Researcher: The surface this binder covers is an exposed strand edge and a neighbouring, largely hydrophobic patch on a DUF3055 family protein from Bacillaceae. The binder, a 65-residue minibinder, pairs its third strand with that edge and lays its second helix over the patch.

The target sequence is: MEILLEEREDQTVHYYCIATDYYRYDISIIYSNLFCGKAMVISIQTGKMVLMCKEDIENEEYWLGRLGINTIDVPVCRDFLLTVLDQKQFANQY

The starting binder is: SAQAEIESEATKRAIGRLVFEALMALRSTDLKTATREVELGDLTIRVTLTRDGKLSIRVAITRRN

This is the structural model for those sequences.
């Protein structure tokens, strides 16, 4: 057995609740250097995740279904993702 | 090289998947730690999550002889 990598990282799991007039979305986000410039975005409701960065937000097919976001709430959820996936936020996370 | 294998897209996807699966296991149980691993070619990728205030993420990548 040859050890090629062994790393440890401590991160905060960020929990968000997005309540619209129609639905509630419970989203967990993990920022990590292990994800190479992306964040792990997790829907509690669907039990699924997407690794995404700010640039992936315009590709709605990539995240809508996995995050369980209904079409009526796309503008609200897009604005939410734009806010939390700011690249400077990754650079400044301690 | 070992660095190139560690940084490959396949390795990065595997780490992300293992972190996610381990996190879901922590959420669905009373356990404070969860370990998941996968073989990728001759590599073994192992992720251990521990919740102790913060989320501790350990990644180990090893090669069989």
């Amino acid at each position: 057995m040859e050890i090629l990598l062994e790393e440890r990282e401590d991160q905060t799991v960020h929990y968000y609740c997005i309540a619209t007039d129609y639905y509630r979305y419970d989203i967990s986000i993990i920022y990590s250097n292990l994800f190479c410039g992306k964040a792990m975005v997790i829907s509690i409701q669907t039990g699924k995740m997407v690794l995404m960065c700010k640039e992936d937000i315009e590709n709605e097919e990539y995240w809508l279904g996995r995050l369980g976001i209904n079409t009526i709430d796309v503008p609200v959820c897009r604005d939410f993702l734009l806010t939390v996936l700011d690249q400077k936020q990754f650079a400044n996370q301690y | 090289s070992a660095q190139a294998e560690i940084e490959s897209e396949a390795t990065k996807r595997a780490i992300g998947r293992l972190v996610f699966e381990a996190l879901m296991a922590l959420r669905s149980t009373d356990l404070k730690t969860a370990t998941r691993e996968v073989e990728l070619g001759d590599l073994t990728i192992r992720v251990t999550l521990t919740r102790d205030g913060k989320l501790s993420i350990r990644v180990a990548i090893t090669r069989r002889n």

Modeller: The structures are computed, not measured, and so is every outcome, each resting on how a prediction rates the interface. Changes are always in the binder, and each mutant is built on the running best and compared with it.

Researcher: Take R13M/R58H. R13, in the second helix, has no steady target contact. R58, in the third strand, forms a salt bridge with target E6 but lies against the like-charged target R8. Is this a gain or a loss for binding?

Modeller: A predicted gain, and it becomes the running best. M13 packs against target M40 and M49, while H58 hydrogen-bonds to target E6. Covering a hydrophobic patch and easing charge repulsion could both help, but their shares cannot be separated.

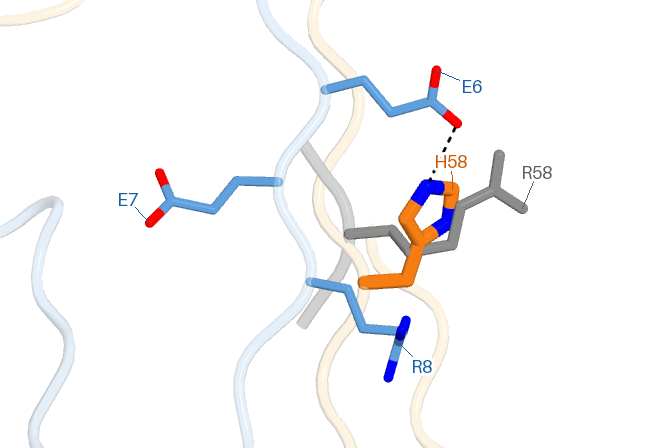
R58H beside target E6, E7 and R8, with the old side chain gray, the new one orange and target residues blue. In every panel, a dashed line is a polar contact in that particular model; the discussion ignores those that don't recur across predictions.

Researcher: I57, in the third strand, pairs its backbone with target E9 and rests against target Q11. True or false: I57S strengthens binding.

Modeller: True, predicted binding improves greatly, and the change is carried forward. S57 keeps both contacts and adds a hydrogen bond to target Q11, while binder K54 gains a salt bridge with target D10. A small hydroxyl probably suits this polar spot better than a branched hydrocarbon.

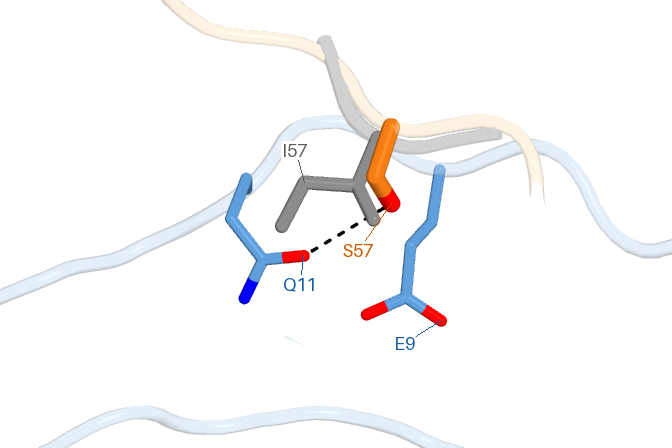
I57S with target E9 and Q11.

Researcher: K12, in the second helix, lies against target F35, C36 and L51. Does K12F leave binding unchanged?

Modeller: No, modelled binding goes down, so K12 stays. F12 touches the same three residues, which leaves the loss unexplained. A rigid ring may fit less comfortably than a flexible chain.

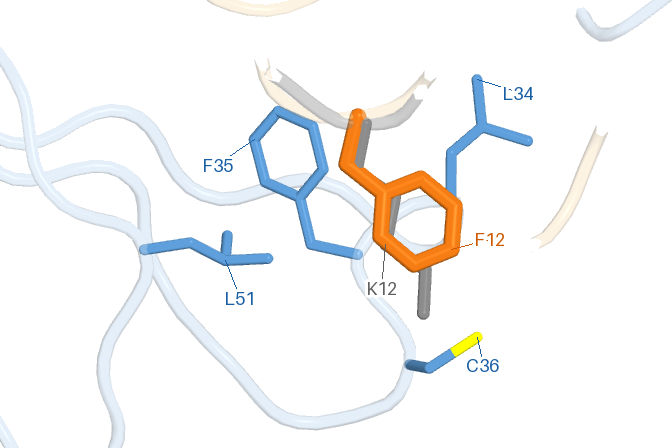
K12F near target L34, F35, C36 and L51.

Researcher: I61, in the third strand, makes backbone hydrogen bonds to target L4 and L5 and packs against the latter. Would I61W make the binder worse or better?

Modeller: Worse, by prediction. W61 keeps the backbone bonds but packs against target L4, which binder A2 and I6 no longer touch. The bulky indole may crowd the first helix aside.

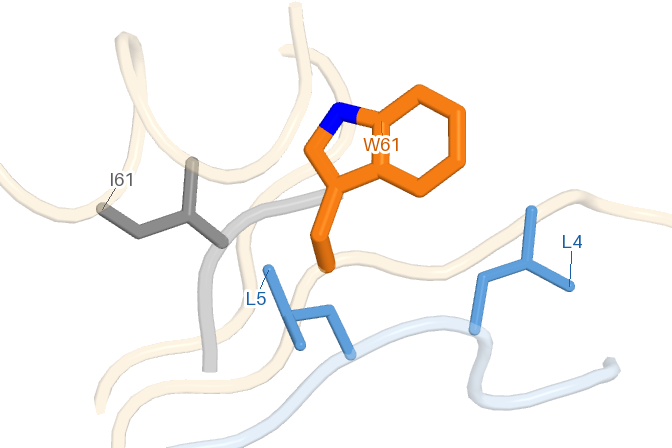
I61W beside target L4 and L5.

Researcher: I6, in the first helix, touches target L4 and L5, and M13 covers target M40 and M49. What would you expect I6Y/M13I to do to binding?

Modeller: I would expect it to weaken greatly. Y6 still meets both leucines, but I13 only grazes the methionines. Isoleucine may lack the reach of methionine, although the larger tyrosine could also be costly.

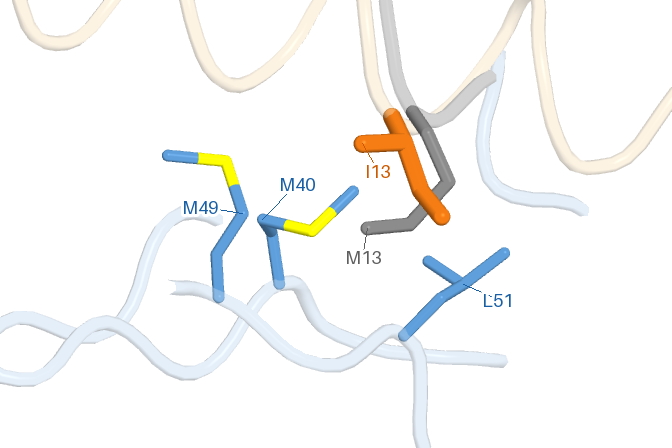
M13I with target M40, M49 and L51.

Researcher: R27, in the second helix, rests on target Y15, and S56, in the third strand, brushes target E9, D10 and Q11. Is R27W/S56R a stronger binder than the running best, or a weaker one?

Modeller: Neither; it is predicted to bind about equally and is not kept. R56 forms a salt bridge with target D10, while W27 finds no steady partner. A gain may offset a loss, or both may matter little.

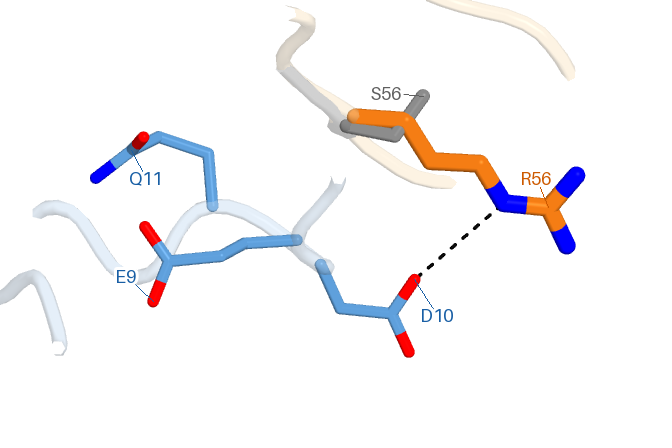
S56R alongside target E9, D10 and Q11.

Researcher: M13E/S57I replaces the methionine on target M40 and M49 and the serine bonded to target E9 and Q11. Gain or loss?

Modeller: A large computed loss. E13 has no lasting contact. I57 keeps the backbone pairing and touches target L34, but loses the hydrogen bond to target Q11. Undoing the favorable serine probably contributes, and a carboxylate seems ill suited to the methionine patch.

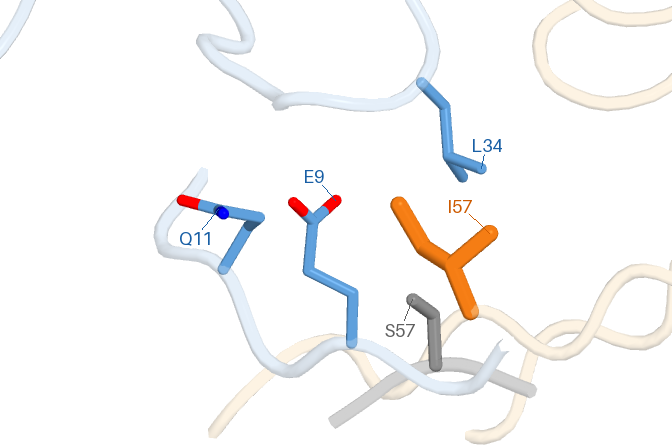
S57I with target E9, Q11 and L34.

Researcher: H58 hydrogen-bonds to target E6 and lies against both it and target R8. True or false: H58A strengthens binding.

Modeller: False; predicted binding is essentially unchanged, and H58 stays. A58 merely skims target E7 and R8, so the histidine's contacts look dispensable. Any earlier benefit at this position may have come from removing arginine.

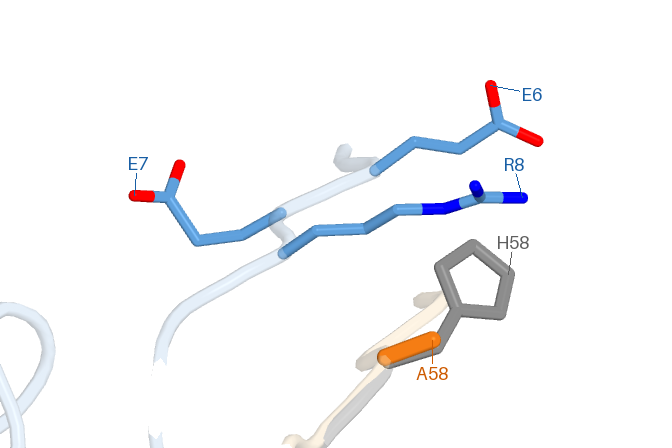
H58A near target E6, E7 and R8.

Researcher: R17, in the second helix, hydrogen-bonds to the backbone of target G47 and leans on target M49. Does R17Y leave binding unchanged?

Modeller: No, computed binding falls. Y17 still meets target M49 but loses the backbone bond, and new hydrogen bonds elsewhere do not make up the difference. Arginine's long reach and several donors probably suit that backbone carbonyl.

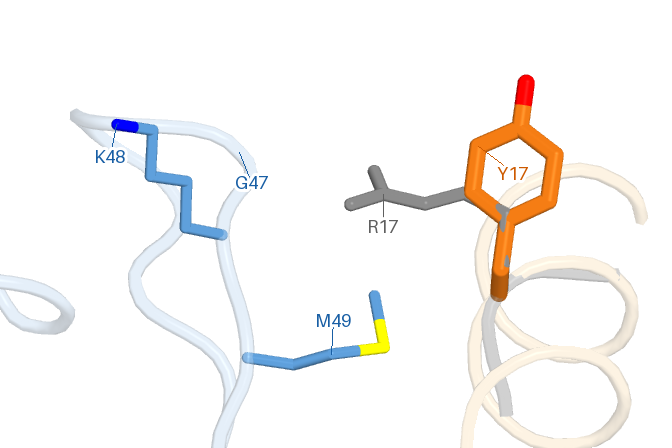
R17Y beside target G47, K48 and M49.

Researcher: K12P/S56N alters the lysine on target F35, C36 and L51 and the serine that brushes target E9, D10 and Q11. Would that be worse or better?

Modeller: Far worse, in the prediction. N56 hydrogen-bonds to target D10 and the backbone of target E9, but P12 makes only glancing contacts. Proline lacks the amide hydrogen a helix needs, making it the likelier cause, though this mutant does not isolate it.

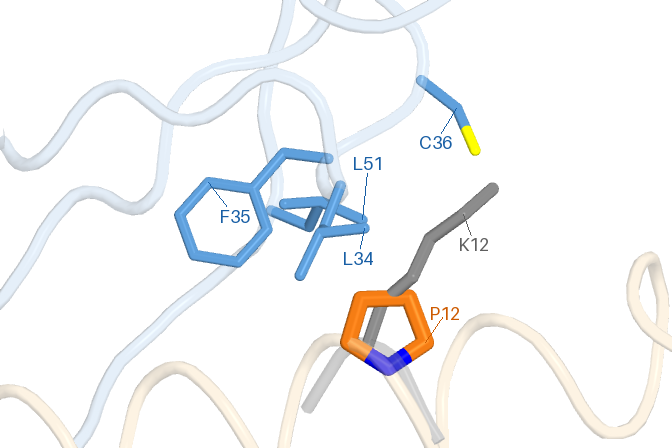
K12P with target L34, F35, C36 and L51.

Researcher: I6 sits against target L4 and L5. What should I6L do to binding, if anything?

Modeller: Probably nothing, as modelled, so I6 remains. L6 touches the same two leucines, suggesting that either aliphatic shape serves here.

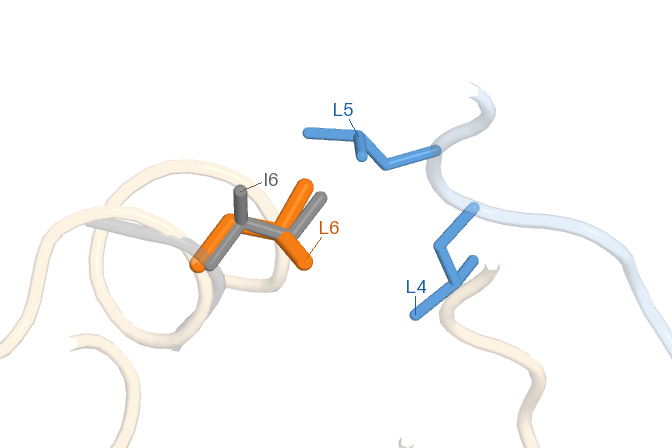
I6L next to target L4 and L5.

Researcher: V19, in the second helix, touches target I30, while S56 only skims target E9, D10 and Q11. Which describes V19K/S56T, a stronger binder or a weaker one?

Modeller: A stronger one by prediction, and the new running best. K19 still touches target I30, adding a salt bridge to target E9 and a hydrogen bond to target Q11. T56 hardly engages the target. Lysine plausibly helps by pairing a hydrocarbon stem with a charged tip, but neither change is tested alone.

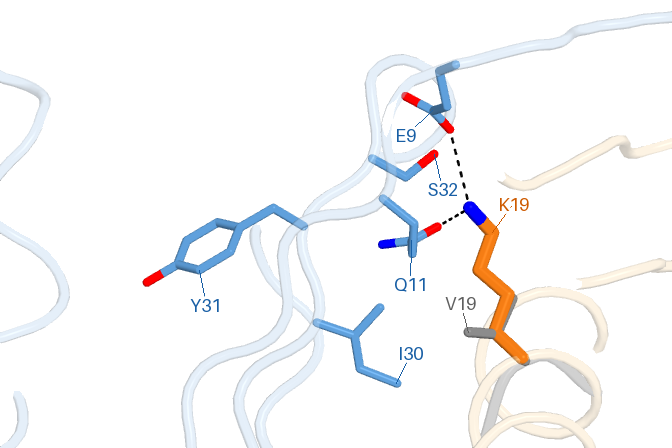
V19K among target E9, Q11, I30, Y31 and S32.

Researcher: K12 now contacts target F35 and L51, and T62, in the third strand, contacts target M1 and I3. Is K12M/T62V a gain or a loss?

Modeller: A wash in the model, and it is not adopted. Both new residues keep those contacts, and M12 adds target C36. Position 12 may rely more on a flexible chain than on charge.

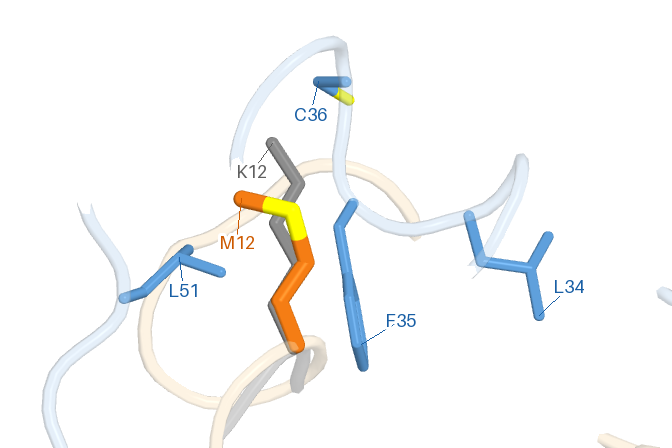
K12M beside target L34, F35, C36 and L51.

Researcher: T62 lies on target M1 and I3, while its neighbour R63 pairs its backbone with target E2 and touches target L4. True or false: T62R/R63M strengthens binding.

Modeller: False; computed binding is much the same, so the running best stands. R62 makes only faint contacts, and M63 keeps target L4 without the backbone bond. This end of the strand seems forgiving.

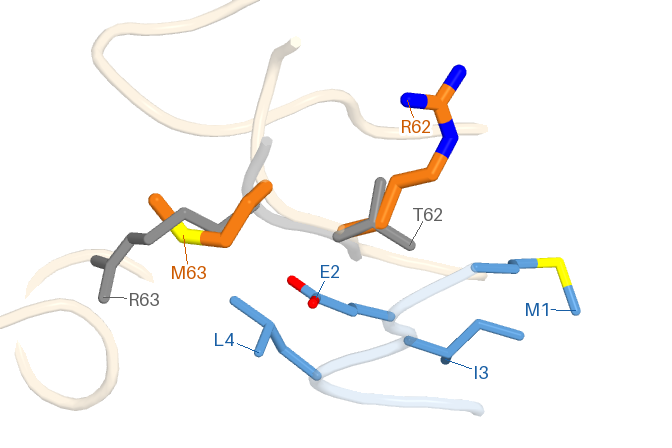
T62R/R63M with target M1, E2, I3 and L4.

Researcher: K54, in a loop, forms a salt bridge with target D10, and H58 now just grazes target E6, E7 and R8. Does K54N/H58P leave binding unchanged?

Modeller: No, predicted binding drops. N54 has no steady contact, and P58 lightly brushes target E7 and R8. The lost salt bridge, proline's strain on the pairing strand, or both could be responsible.

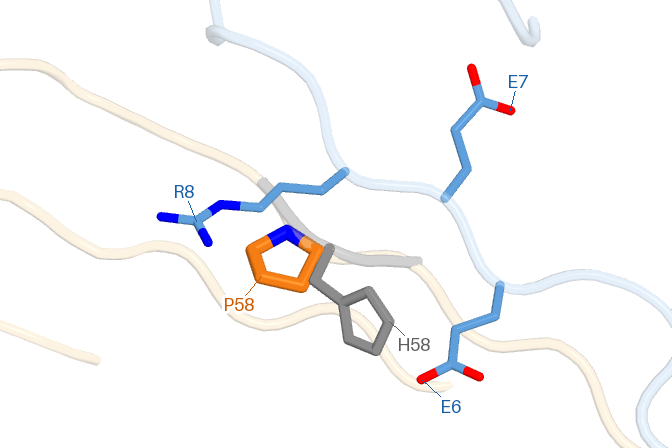
H58P alongside target E6, E7 and R8.

Researcher: L23, in the second helix, covers target V13 and Y15, and T62 meets target M1 and I3. Would L23I/T62I be worse or better?

Modeller: Neither, as predicted, and it is set aside. I23 keeps target V13 and trades target Y15 for I30, while I62 holds only target M1. One hydrophobic contact may substitute for another.

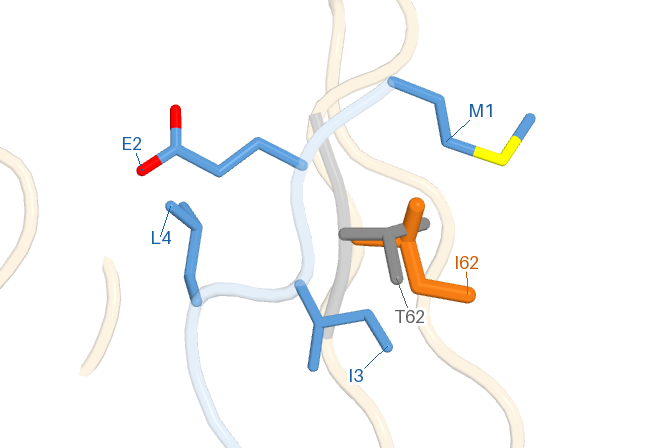
T62I near target M1, E2, I3 and L4.

Researcher: A2V/T62I pairs that same threonine change with one at A2, which touches target L4 from the first helix. What effect do you expect?

Modeller: Essentially none on modelled binding, so neither is kept. V2 still meets target L4, though binder I61 stops packing there, and I62 again holds only target M1. Modest extra bulk appears tolerable at these positions.

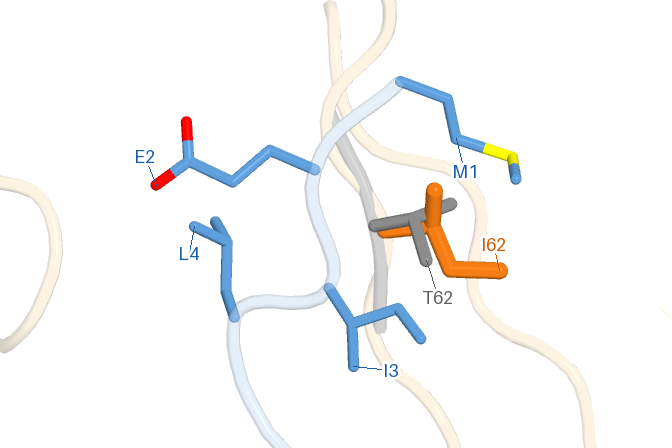
T62I with target M1, E2, I3 and L4.

Researcher: R27 now hydrogen-bonds to target Y15 as well as resting on it, and S57 bonds to target E9 and Q11. Is R27Y/S57N stronger or weaker than the running best?

Modeller: Weaker, according to the prediction. Y27 has no stable contact, while N57 keeps the serine's bonds. Binder K19 stops packing against target Q11, and binder L23 leaves target Y15. Since the earlier mutant containing R27W held level, crowding by asparagine is plausible, but either change could matter.

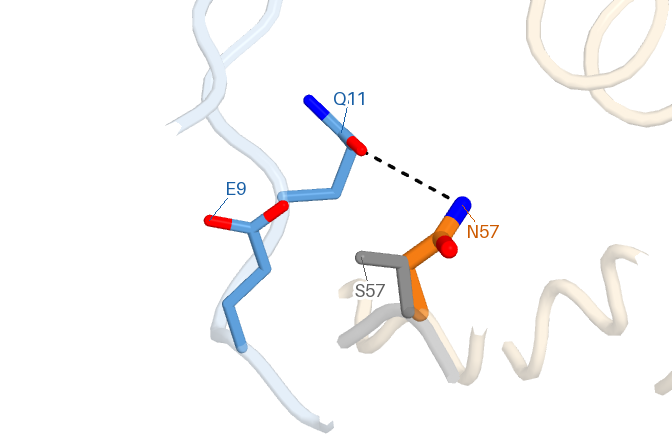
S57N beside target E9 and Q11.

Researcher: K12 rests on target F35 and L51, while L31, in a binder loop, has no steady target contact. Is K12L/L31A a gain or a loss?

Modeller: Seemingly neither; predicted binding holds level, and the running best stays. L12 keeps only target L51, and A31 remains unengaged. This fits position 12 accepting uncharged, nonaromatic chains of similar size.

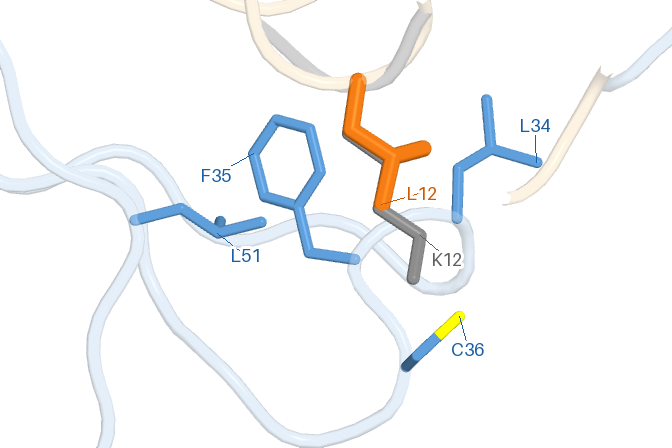
K12L near target L34, F35, C36 and L51.

Researcher: Which design is best overall?

Modeller: The one carrying R13M/V19K/S56T/I57S/R58H, which has a confidently modelled interface and is predicted to bind far better than the start.

Its sequence is: SAQAEIESEATKMAIGRLKFEALMALRSTDLKTATREVELGDLTIRVTLTRDGKLTSHVAITRRN

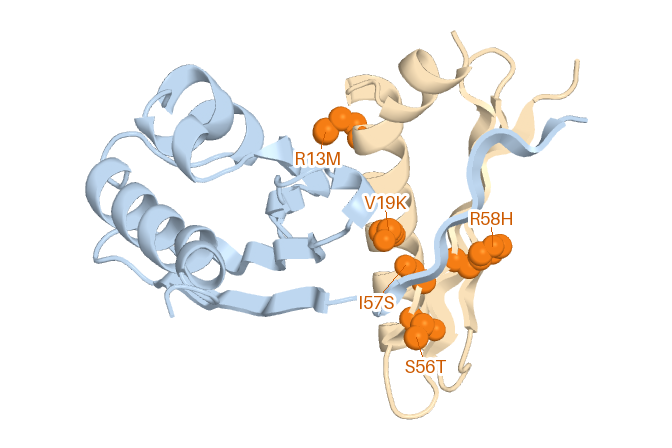
The whole final complex, with the target pale blue, the binder pale orange and side chains that differ from the start as orange spheres.

Researcher: What does this target want from a binder?

Modeller: The predictions favor a strand that pairs with the target's edge through the backbones of binder positions 55, 57, 59, 61 and 63. The clearest side-chain preference is a small polar serine at 57, bonding to target Q11. Isoleucine suits 61, and lysine at 54 can reach target D10.

On the second helix, they favor methionine at 13 over target M40 and M49, arginine at 17 for the backbone of target G47, and lysine at 19 for target E9 and Q11, though the evidence for 13 and 19 comes from paired changes. Binder I15, F20 and L23 supply further hydrophobic cover, and R27 meets target Y15. Lysine, methionine or leucine seems acceptable at 12, as does isoleucine or leucine at 6 in the first helix, while 62 and 63 appear permissive.

The predictions disfavor the aromatic replacements at 12, 17 and 61. With less certainty about individual causes, they also argue against a branched or acidic residue at 13, and against proline within the contacting helix or the pairing strand.